Editing an antibody Fv against the UPF0125 protein M622_14205

Our target is the UPF0125 protein M622_14205, from Pseudomonadota: MAAAIQVEVVYALPQRQEIVTVTLPEGATVRQAVEASGLLQKFPDIELDGANKLGVFAKLSKADTVLRDRDRVEIYRPLIADPKAVRKKRADDGKLMKKGGGPVEESV

Our starting binder is an antibody Fv, with chains VH and VL: VH: QVQLVQSGAEVKKPGASVKVSCKASGYTFDGYAINWMRQAPGQGLEWMGWILVYYNLPTYADKFQGRVTFTLDTSISTAYMELSRLRSDDTAVYYCAREGIQLDEPQGMDIWGQGTLVTVSS VL: DVVMTQSPLSLPVTLGQPASISCRSSQSLLDDFDITDLHWYLQKPGQSPQLLIYEASNRASGVPDRFSGSGSGTDFTLKISRVEAEDVGVYYCMQALQHRRTFGQGTKLEIK

A model of the two together, with the target as the first chain:
């Protein structure tokens, strides 16, 4: 029973990236990889259910997304650019991509 | 106007490196990713990777891992692709393209550079 | 890796007639957010590629309504209701489900 995957977990800071490799059971999620990485302890201001979005190979992802072997999980620092300007641009362009159906979202 | 303008054509010998620039204008540069593709003569498109500009976080296609590097100079809204240890089969037109990175934005590469021909000949 | 297979690879069409291009993926392209990560690009002769359809069925800005995309899971279709001379070029599908993105081989559309 091959039941393990190996993934990287990255926290991208302005001047450097923190990268940790973790081994997890097959079926492990993005959240479990982040929790196993030790990065939450090293950087206690990370908020997985809040300001810090998550991704896999630069594509936004949910915390419960199931990982594949050799995935790279990313913890994103919040955008410093004006999020209202980005949200307004999306609203002005219409509802081209909305999952939830609303005309305007606060953040992703 | 939103555009990506790439550097001019290059002729290189095998074993050399090439660095292609991609200058963005008319939009907020760090609000998008920059993709890099190439197209050999008479062939289809091949994805080389992309970089999340705001995070300075590159992702490389497996084929190019170890030979390609994506870098940024955000002060002039410019992305760079450097391909090292060139071979004759690296002869291609190289493209940059922007892509929205948030779930509530249209996905897909909506703006492309004009392309940069890189010729590798002995 | 997700393999993308297009058919036909060459598509001669009479001006004013419909055209249809098929794209098949080796696995479902539906992502965790219920978005189908399949995009269509057109490369006209001598030009850079341009986005035509995003997320299987949405026309990009400025794309005429004679273009439509459909399909789900693993089977996708691009349709042109009436081909015009400006539609000549190579059409590519691309999957963006996994970050090792892959293009189909391309379908060359020509006026016969």
């Amino acid at each position: 029973m091959a039941a393990a995957i190996q993934v990287e977990v990255v926290y991208a800071l302005p001047q450097r990236q923190e990268i940790v490799t973790v081994t997890l059971p097959e079926g492990a999620t993005v959240r479990q990889a982040v929790e196993a990485s030790g990065l939450l302890q090293k950087f206690p201001d990370i908020e997985l259910d809040g300001a810090n979005k998550l991704g896999v190979f630069a594509k936004l992802s949910k915390a419960d997304t199931v990982l594949r072997d050799r995935d790279r999980v990313e913890i994103y620092r919040p955008l410093i650019a004006d999020p209202k300007a980005v949200r307004k641009k999306r609203a002005d362009d219409g509802k081209l991509m909305k999952k939830g159906g609303g005309p305007v979202e606060e953040s992703v | 106007q939103v555009q990506l303008v790439q550097s001019g054509a290059e002729v290189k010998k095998p074993g050399a490196s090439v660095k292609v620039s991609c200058k963005a204008s008319g939009y907020t540069f760090d609000g998008y990713a920059i993709n890099w593709m190439r197209q050999a003569p008479g062939q289809g498109l091949e994805w080389m990777g992309w970089i999340l500009v705001y995070y300075n976080l590159p992702t490389y296609a497996d084929k190019f891992q170890g030979r390609v590097t994506f870098t940024l100079d955000t002060s002039i809204s410019t992305a760079y692709m450097e391909l090292s240890r060139l071979r004759s089969d690296d002869t291609a037109v190289y493209y940059c393209a922007r892509e929205g990175i948030q779930l509530d934005e249209p996905q897909g590469m909506d703006i492309w550079g004009q392309g940069t021909l890189v010729t590798v000949s002995s | 890796d997700v393999v993308m297979t297009q058919s036909p690879l060459s598509l001669p069409v009479t001006l004013g007639q419909p055209a249809s291009i098929s794209c098949r993926s080796s696995q479902s392209l539906l992502d965790d957010f219920d978005i189908t990560d399949l995009h269509w690009y057109l490369q006209k002769p001598g030009q850079s590629p341009q986005l035509l359809i995003y997320e299987a069925s949405n026309r990009a800005s400025g794309v005429p309504d004679r273009f439509s995309g459909s399909g789900s899971g693993t089977d996708f279709t691009l349709k042109i209701s009436r081909v015009e001379a400006e539609d000549v070029g190579v059409y590519y599908c691309m999957q963006a489900l996994q970050h090792r993105r892959t293009f189909g081989q391309g379908t060359k559309l020509e006026i016969k």

Numbering runs sequentially along each chain, and binder residues always carry a VH or VL label. All the complexes here are predicted, and every effect on binding is computed rather than measured.

The site is built from target loops and neighbouring strands. CDR-H2 lies across Phe57, Ala58 and much of the stretch from Arg72 to Ile80, reaching Ala12 and Gln17 too. CDR-L1 meets the loop from Lys59 to Thr65, while CDR-H3 touches Leu60, Leu79, Arg90 and Leu96. Each mutant is made from the running best, initially the starting Fv.

Mutant 1. We change VL phenylalanine 33 to glutamine and VL leucine 97 to tryptophan. The phenylalanine rests against Leu60, Ser61, Lys62 and Lys99, while the leucine only grazes Lys59. This binder is predicted to underperform the running best by a wide margin. No reliable pose emerges, so we can only speculate that losing the ring's packing, crowding Lys59, or both are responsible.

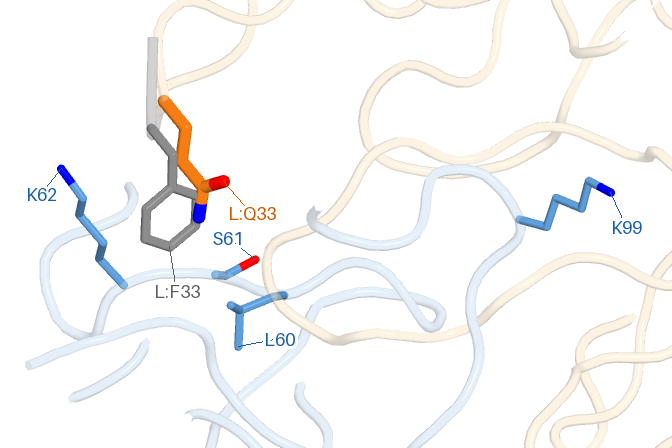
VL phenylalanine 33 to glutamine, with the old side chain gray, the new one orange, and target Leu60, Ser61, Lys62 and Lys99 blue. Dashes in these pictures mark polar contacts in a single prediction; the text goes by what most predictions agree on, which may be fewer bonds.

Mutant 2. Next come VH tyrosine 55 to aspartate and VL glutamine 98 to arginine. The tyrosine lies against Ala12, Tyr76 and Arg77 and hydrogen-bonds to the Arg77 backbone; the glutamine brushes Arg68. With these edits, the binder is expected to grip far worse. Its placement is uncertain, but aspartate probably cannot replace the aromatic packing, and the new arginine may repel Arg68.

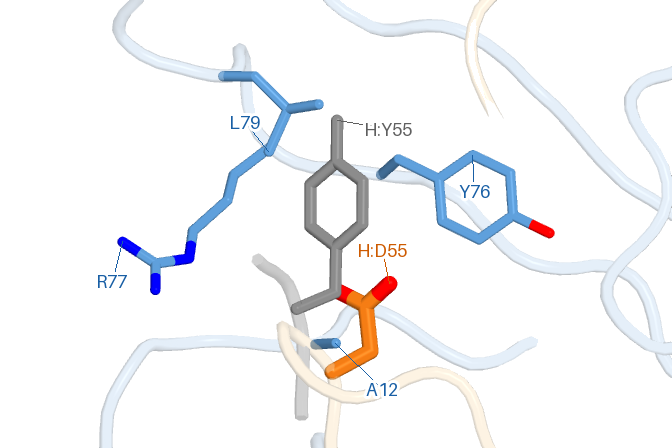
VH tyrosine 55 to aspartate, with target Ala12, Tyr76, Arg77 and Leu79.

Mutant 3. We try VH tyrosine 54 to tryptophan with VL phenylalanine 33 to tyrosine. VH Tyr54 packs and hydrogen-bonds along Arg77 to Ile80, and VL Phe33 covers Leu60 to Lys62 and Lys99. The modelled grip is looser than before. Without a trustworthy pose, we can only suggest that at least one site resists a larger aromatic side chain.

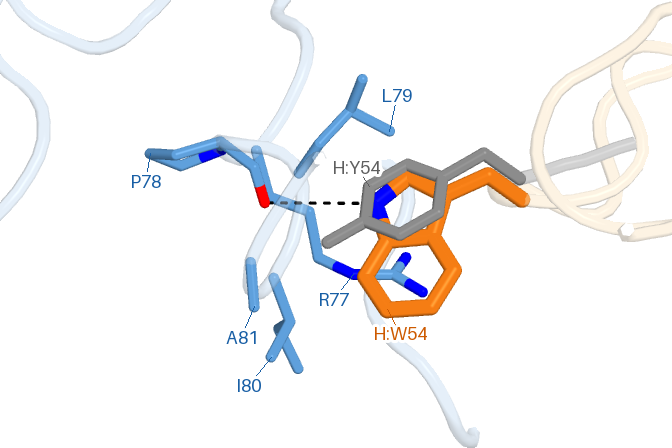
VH tyrosine 54 to tryptophan, with target Arg77 through Ala81.

Mutant 4. In CDR-H3, we change VH isoleucine 101, which only skims Leu60, to phenylalanine. In terms of predicted binding, this is an improvement, and we carry it forward. The pose adjusts and the ring settles against Ala58 and Tyr76, although VH Asp104 loses its packing and salt bridge with Arg90. The ring likely covers nonpolar surface that isoleucine cannot reach.

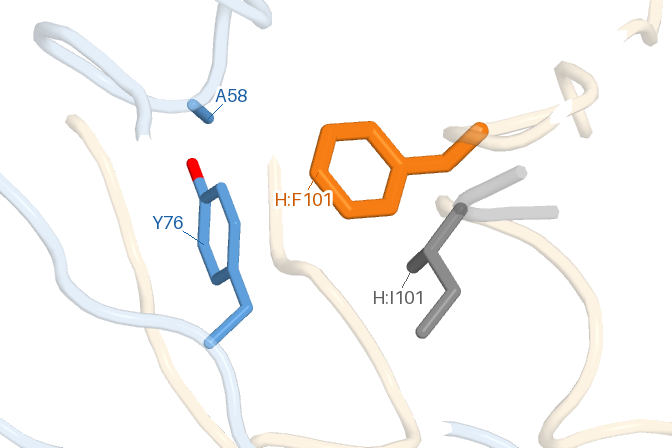
VH isoleucine 101 to phenylalanine, with target Ala58 and Tyr76.

Mutant 5. In CDR-L2, we change VL arginine 59, which has no stable target contact, to glycine. This binder is predicted to match the running best, and we do not keep ties. The glycine grazes Lys98 to Gly100, VH Leu103 gains packing on Leu60, and VL Asp32 loses packing on Thr65. The arginine apparently contributes little.

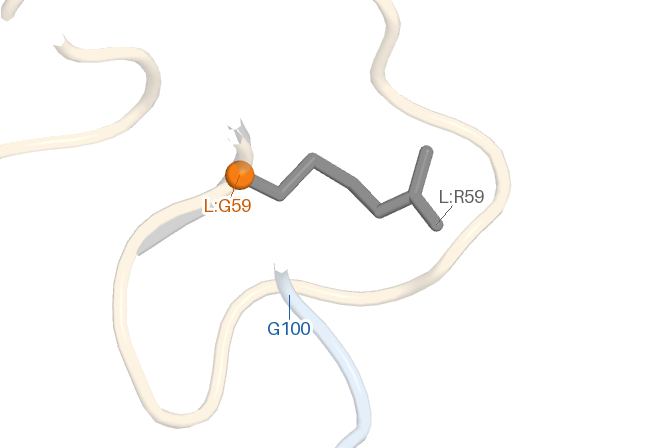
VL arginine 59 to glycine, with target Gly100.

Mutant 6. We pair VH leucine 52 to phenylalanine with VL glutamine 98 to glutamate. The leucine sits on Ala58 and Tyr76, and the glutamine now hydrogen-bonds to Arg68. With this pair, the binder is computed to grip much worse. VH Phe52 keeps the same partners, but the pose moves, VL Glu98 has no lasting contact, and VH Leu57 leaves Arg72. Another ring may crowd the patch that VH Phe101 already occupies.

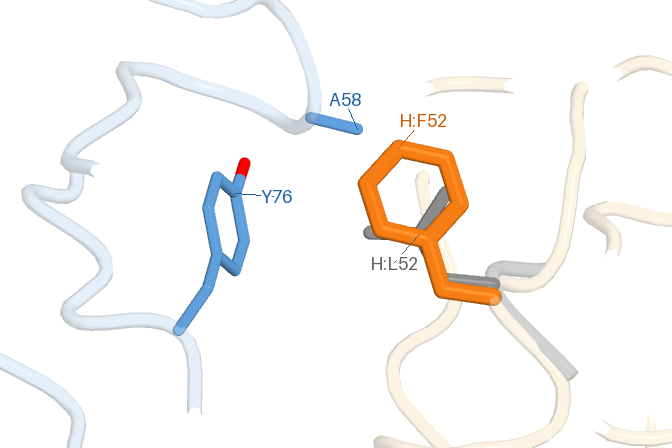
VH leucine 52 to phenylalanine, with target Ala58 and Tyr76.

Mutant 7. We change VL aspartate 37, which forms a salt bridge with Lys59, to glutamate. The predicted grip is no tighter or looser than before. Glutamate keeps the bridge, though VL Asp31 loses its own to Lys59. Charge seems to matter more than length here.

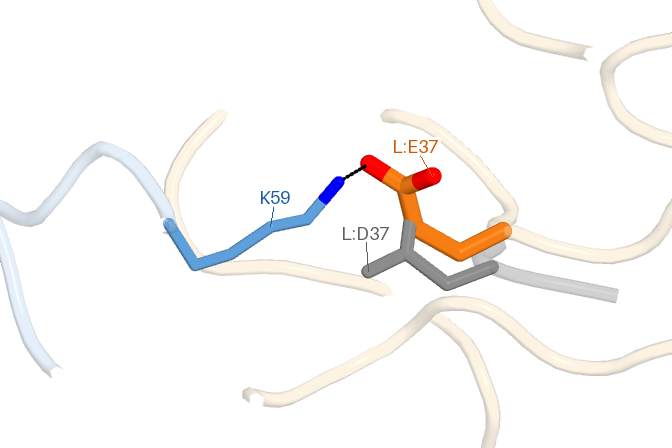
VL aspartate 37 to glutamate, with target Lys59.

Mutant 8. Now we take VH proline 106 to leucine and, in the framework, VL tyrosine 54 to phenylalanine. Neither residue consistently touches the target in the running best. For computed binding, this is neither a gain nor a loss. The replacements also find no regular partner, which probably explains the tie.

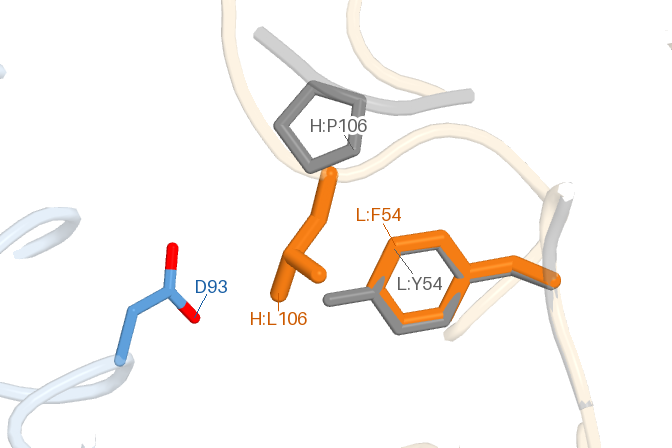
VH proline 106 to leucine and VL tyrosine 54 to phenylalanine, with the old binder overlaid on the new pose and target Asp93 drawn.

Mutant 9. We change VH leucine 57 to phenylalanine and VH phenylalanine 101 to serine. The leucine leans on Arg72 and Glu74, the phenylalanine on Ala58 and Tyr76. This binder is predicted to fall far short of the running best. In a shifted pose, VH Phe57 adds Val10 and Gln17, while VH Ser101 holds nothing steadily. Losing the ring at VH 101 is a likely cause, though the edits are not separated.

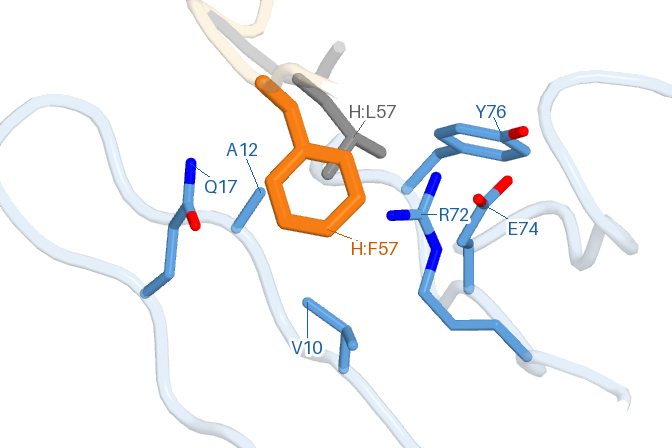
VH leucine 57 to phenylalanine, with target Val10, Gln17, Arg72 and Glu74.

Mutant 10. We try VH aspartate 104 to glutamate and VL asparagine 58 to leucine, both currently without a stable target partner. With these edits, the binder is expected to grip about the same. The pose moves, but neither new side chain engages, so both positions appear peripheral.

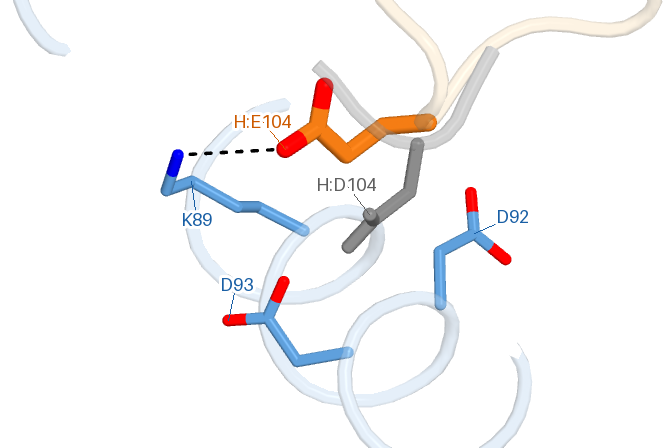
VH aspartate 104 to glutamate, with the old binder overlaid on the new pose and target Lys89, Asp92 and Asp93 drawn.

Mutant 11. We combine VH proline 58 to leucine with VL glutamine 98 to glutamate. The proline's backbone hydrogen-bonds to Arg72, and the glutamine bonds to Arg68. The modelled grip is essentially unchanged. Leucine preserves the backbone bond, which needs no particular side chain, and glutamate forms a salt bridge with Arg68. Since VL Glu98 is tolerated here, suspicion for mutant 6 falls mainly on VH Phe52.

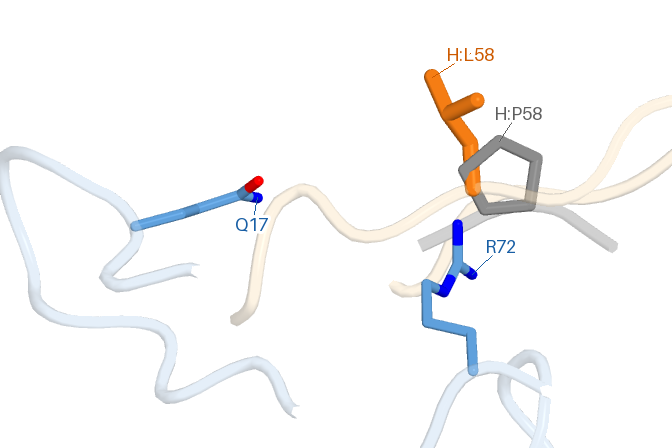
VH proline 58 to leucine, with target Gln17 and Arg72.

Mutant 12. We change VL aspartate 32 to serine. The aspartate touches Lys62 and Thr65, hydrogen-bonding to the former through its backbone and the latter through its side chain. For predicted binding, this is neither a step forward nor a step back. Serine retains only the backbone bond, suggesting that the Thr65 contact is dispensable.

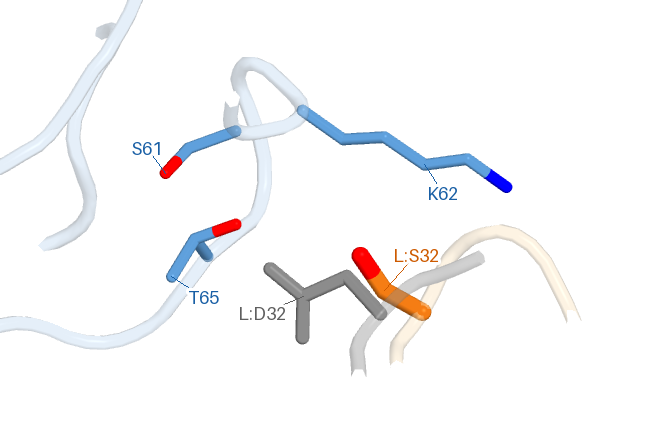
VL aspartate 32 to serine, with target Ser61, Lys62 and Thr65.

Mutant 13. We take VH tyrosine 54 to phenylalanine and VH phenylalanine 101 to isoleucine. The tyrosine lies on Arg77 and Leu79, with a backbone bond to Arg77; the phenylalanine covers Ala58 and Tyr76. This binder is computed to underperform the running best. VH Phe54 preserves the tyrosine's contacts, whereas VH Ile101 merely brushes Leu60 and Leu79. Given mutant 4, the return to isoleucine is the likelier cause.

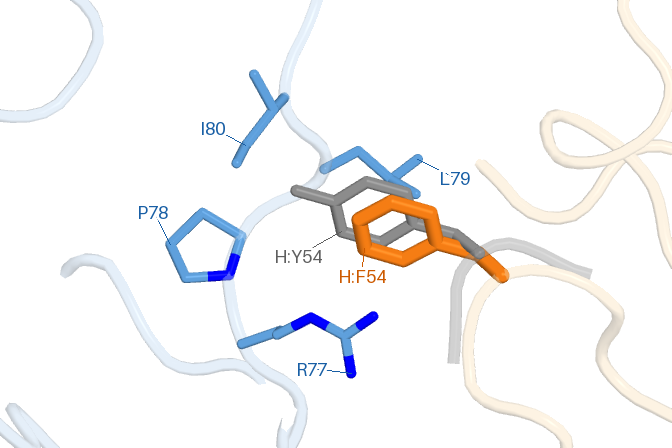
VH tyrosine 54 to phenylalanine, with target Arg77 through Ile80.

Mutant 14. We change VH glutamine 102 to leucine and VL aspartate 32 to glutamate. The glutamine touches Leu60 and Leu79, and the aspartate engages Lys62 and Thr65. With these edits, the binder is predicted to grip better, and both go forward. In the adjusted pose, VH Leu102 rests on Leu79. VL Glu32 keeps the existing hydrogen bonds, adds one to the Lys62 backbone and lies against Ser61 and Lys62, though it nears the like-charged Asp64. The nonpolar match, the longer reach, or both may help.

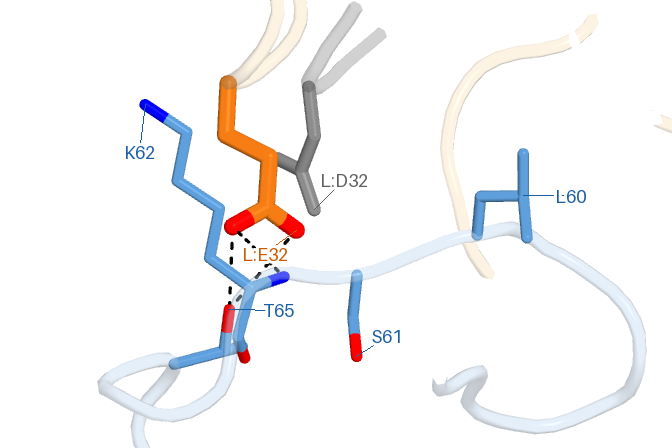
VL aspartate 32 to glutamate, with target Leu60, Ser61, Lys62 and Thr65.

Mutant 15. We try VH glycine 31 to glutamate and VL leucine 97 to valine. The glycine just reaches Leu79, and the leucine now has no regular contact. The predicted grip is tighter than before, so we keep both edits. The pose shifts, but VH Glu31 finds no stable partner and VL Val97 only grazes Lys59. These contacts do not explain the gain.

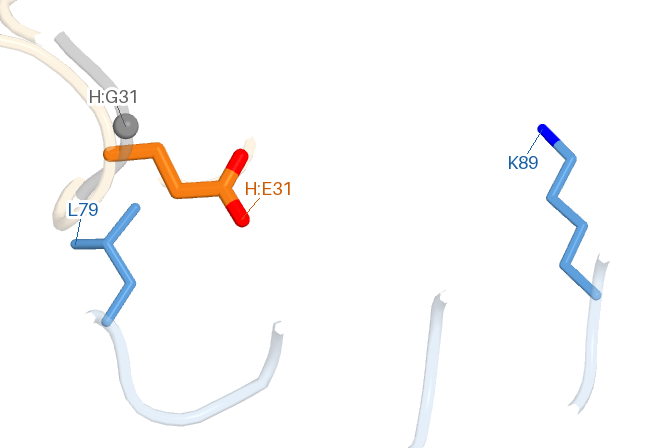
VH glycine 31 to glutamate, with target Leu79 and Lys89.

The best design overall carries VH Glu31, Phe101 and Leu102 with VL Glu32 and Val97. Its interface is modelled with confidence, and it is predicted to bind far better than the start.

Here is its sequence: VH: QVQLVQSGAEVKKPGASVKVSCKASGYTFDEYAINWMRQAPGQGLEWMGWILVYYNLPTYADKFQGRVTFTLDTSISTAYMELSRLRSDDTAVYYCAREGFLLDEPQGMDIWGQGTLVTVSS VL: DVVMTQSPLSLPVTLGQPASISCRSSQSLLDEFDITDLHWYLQKPGQSPQLLIYEASNRASGVPDRFSGSGSGTDFTLKISRVEAEDVGVYYCMQAVQHRRTFGQGTKLEIK

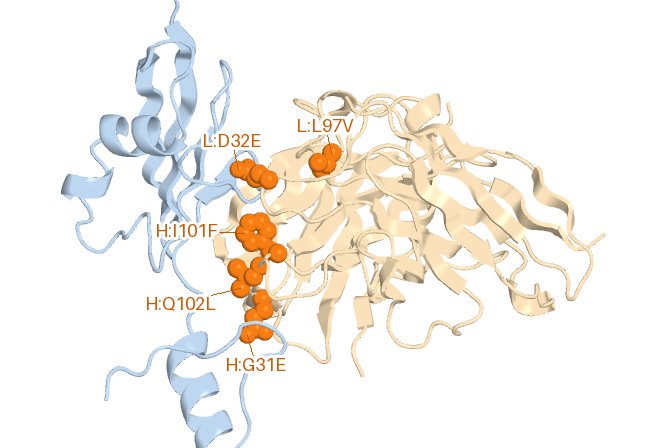
The final complex, with the target pale blue, the binder pale orange, and side chains that differ from the start as orange spheres.

So what does this target want? Most clearly, the predictions favor phenylalanine at VH 101, against Tyr76 and, in the final pose, Leu60. They favor keeping CDR-H2 close to its original form, with leucine at VH 52, aromatic rings at VH 54 and 55, and backbone bonds to Gln17, Arg72 and Arg77. On the neighbouring loop, the favored design keeps acidic VL 31 and 37 beside Lys59, and VL Phe33 across Leu60 to Lys62. Nonpolar VH Leu102 with the longer acidic VL Glu32 is supported only as a pair, as is VH Glu31 with VL Val97.

The cautions also come from paired edits, so they are provisional. The predictions favor avoiding extra bulk at VH 52 and 54, small polar replacements at VH 55 and 101, and departures from phenylalanine at VL 33.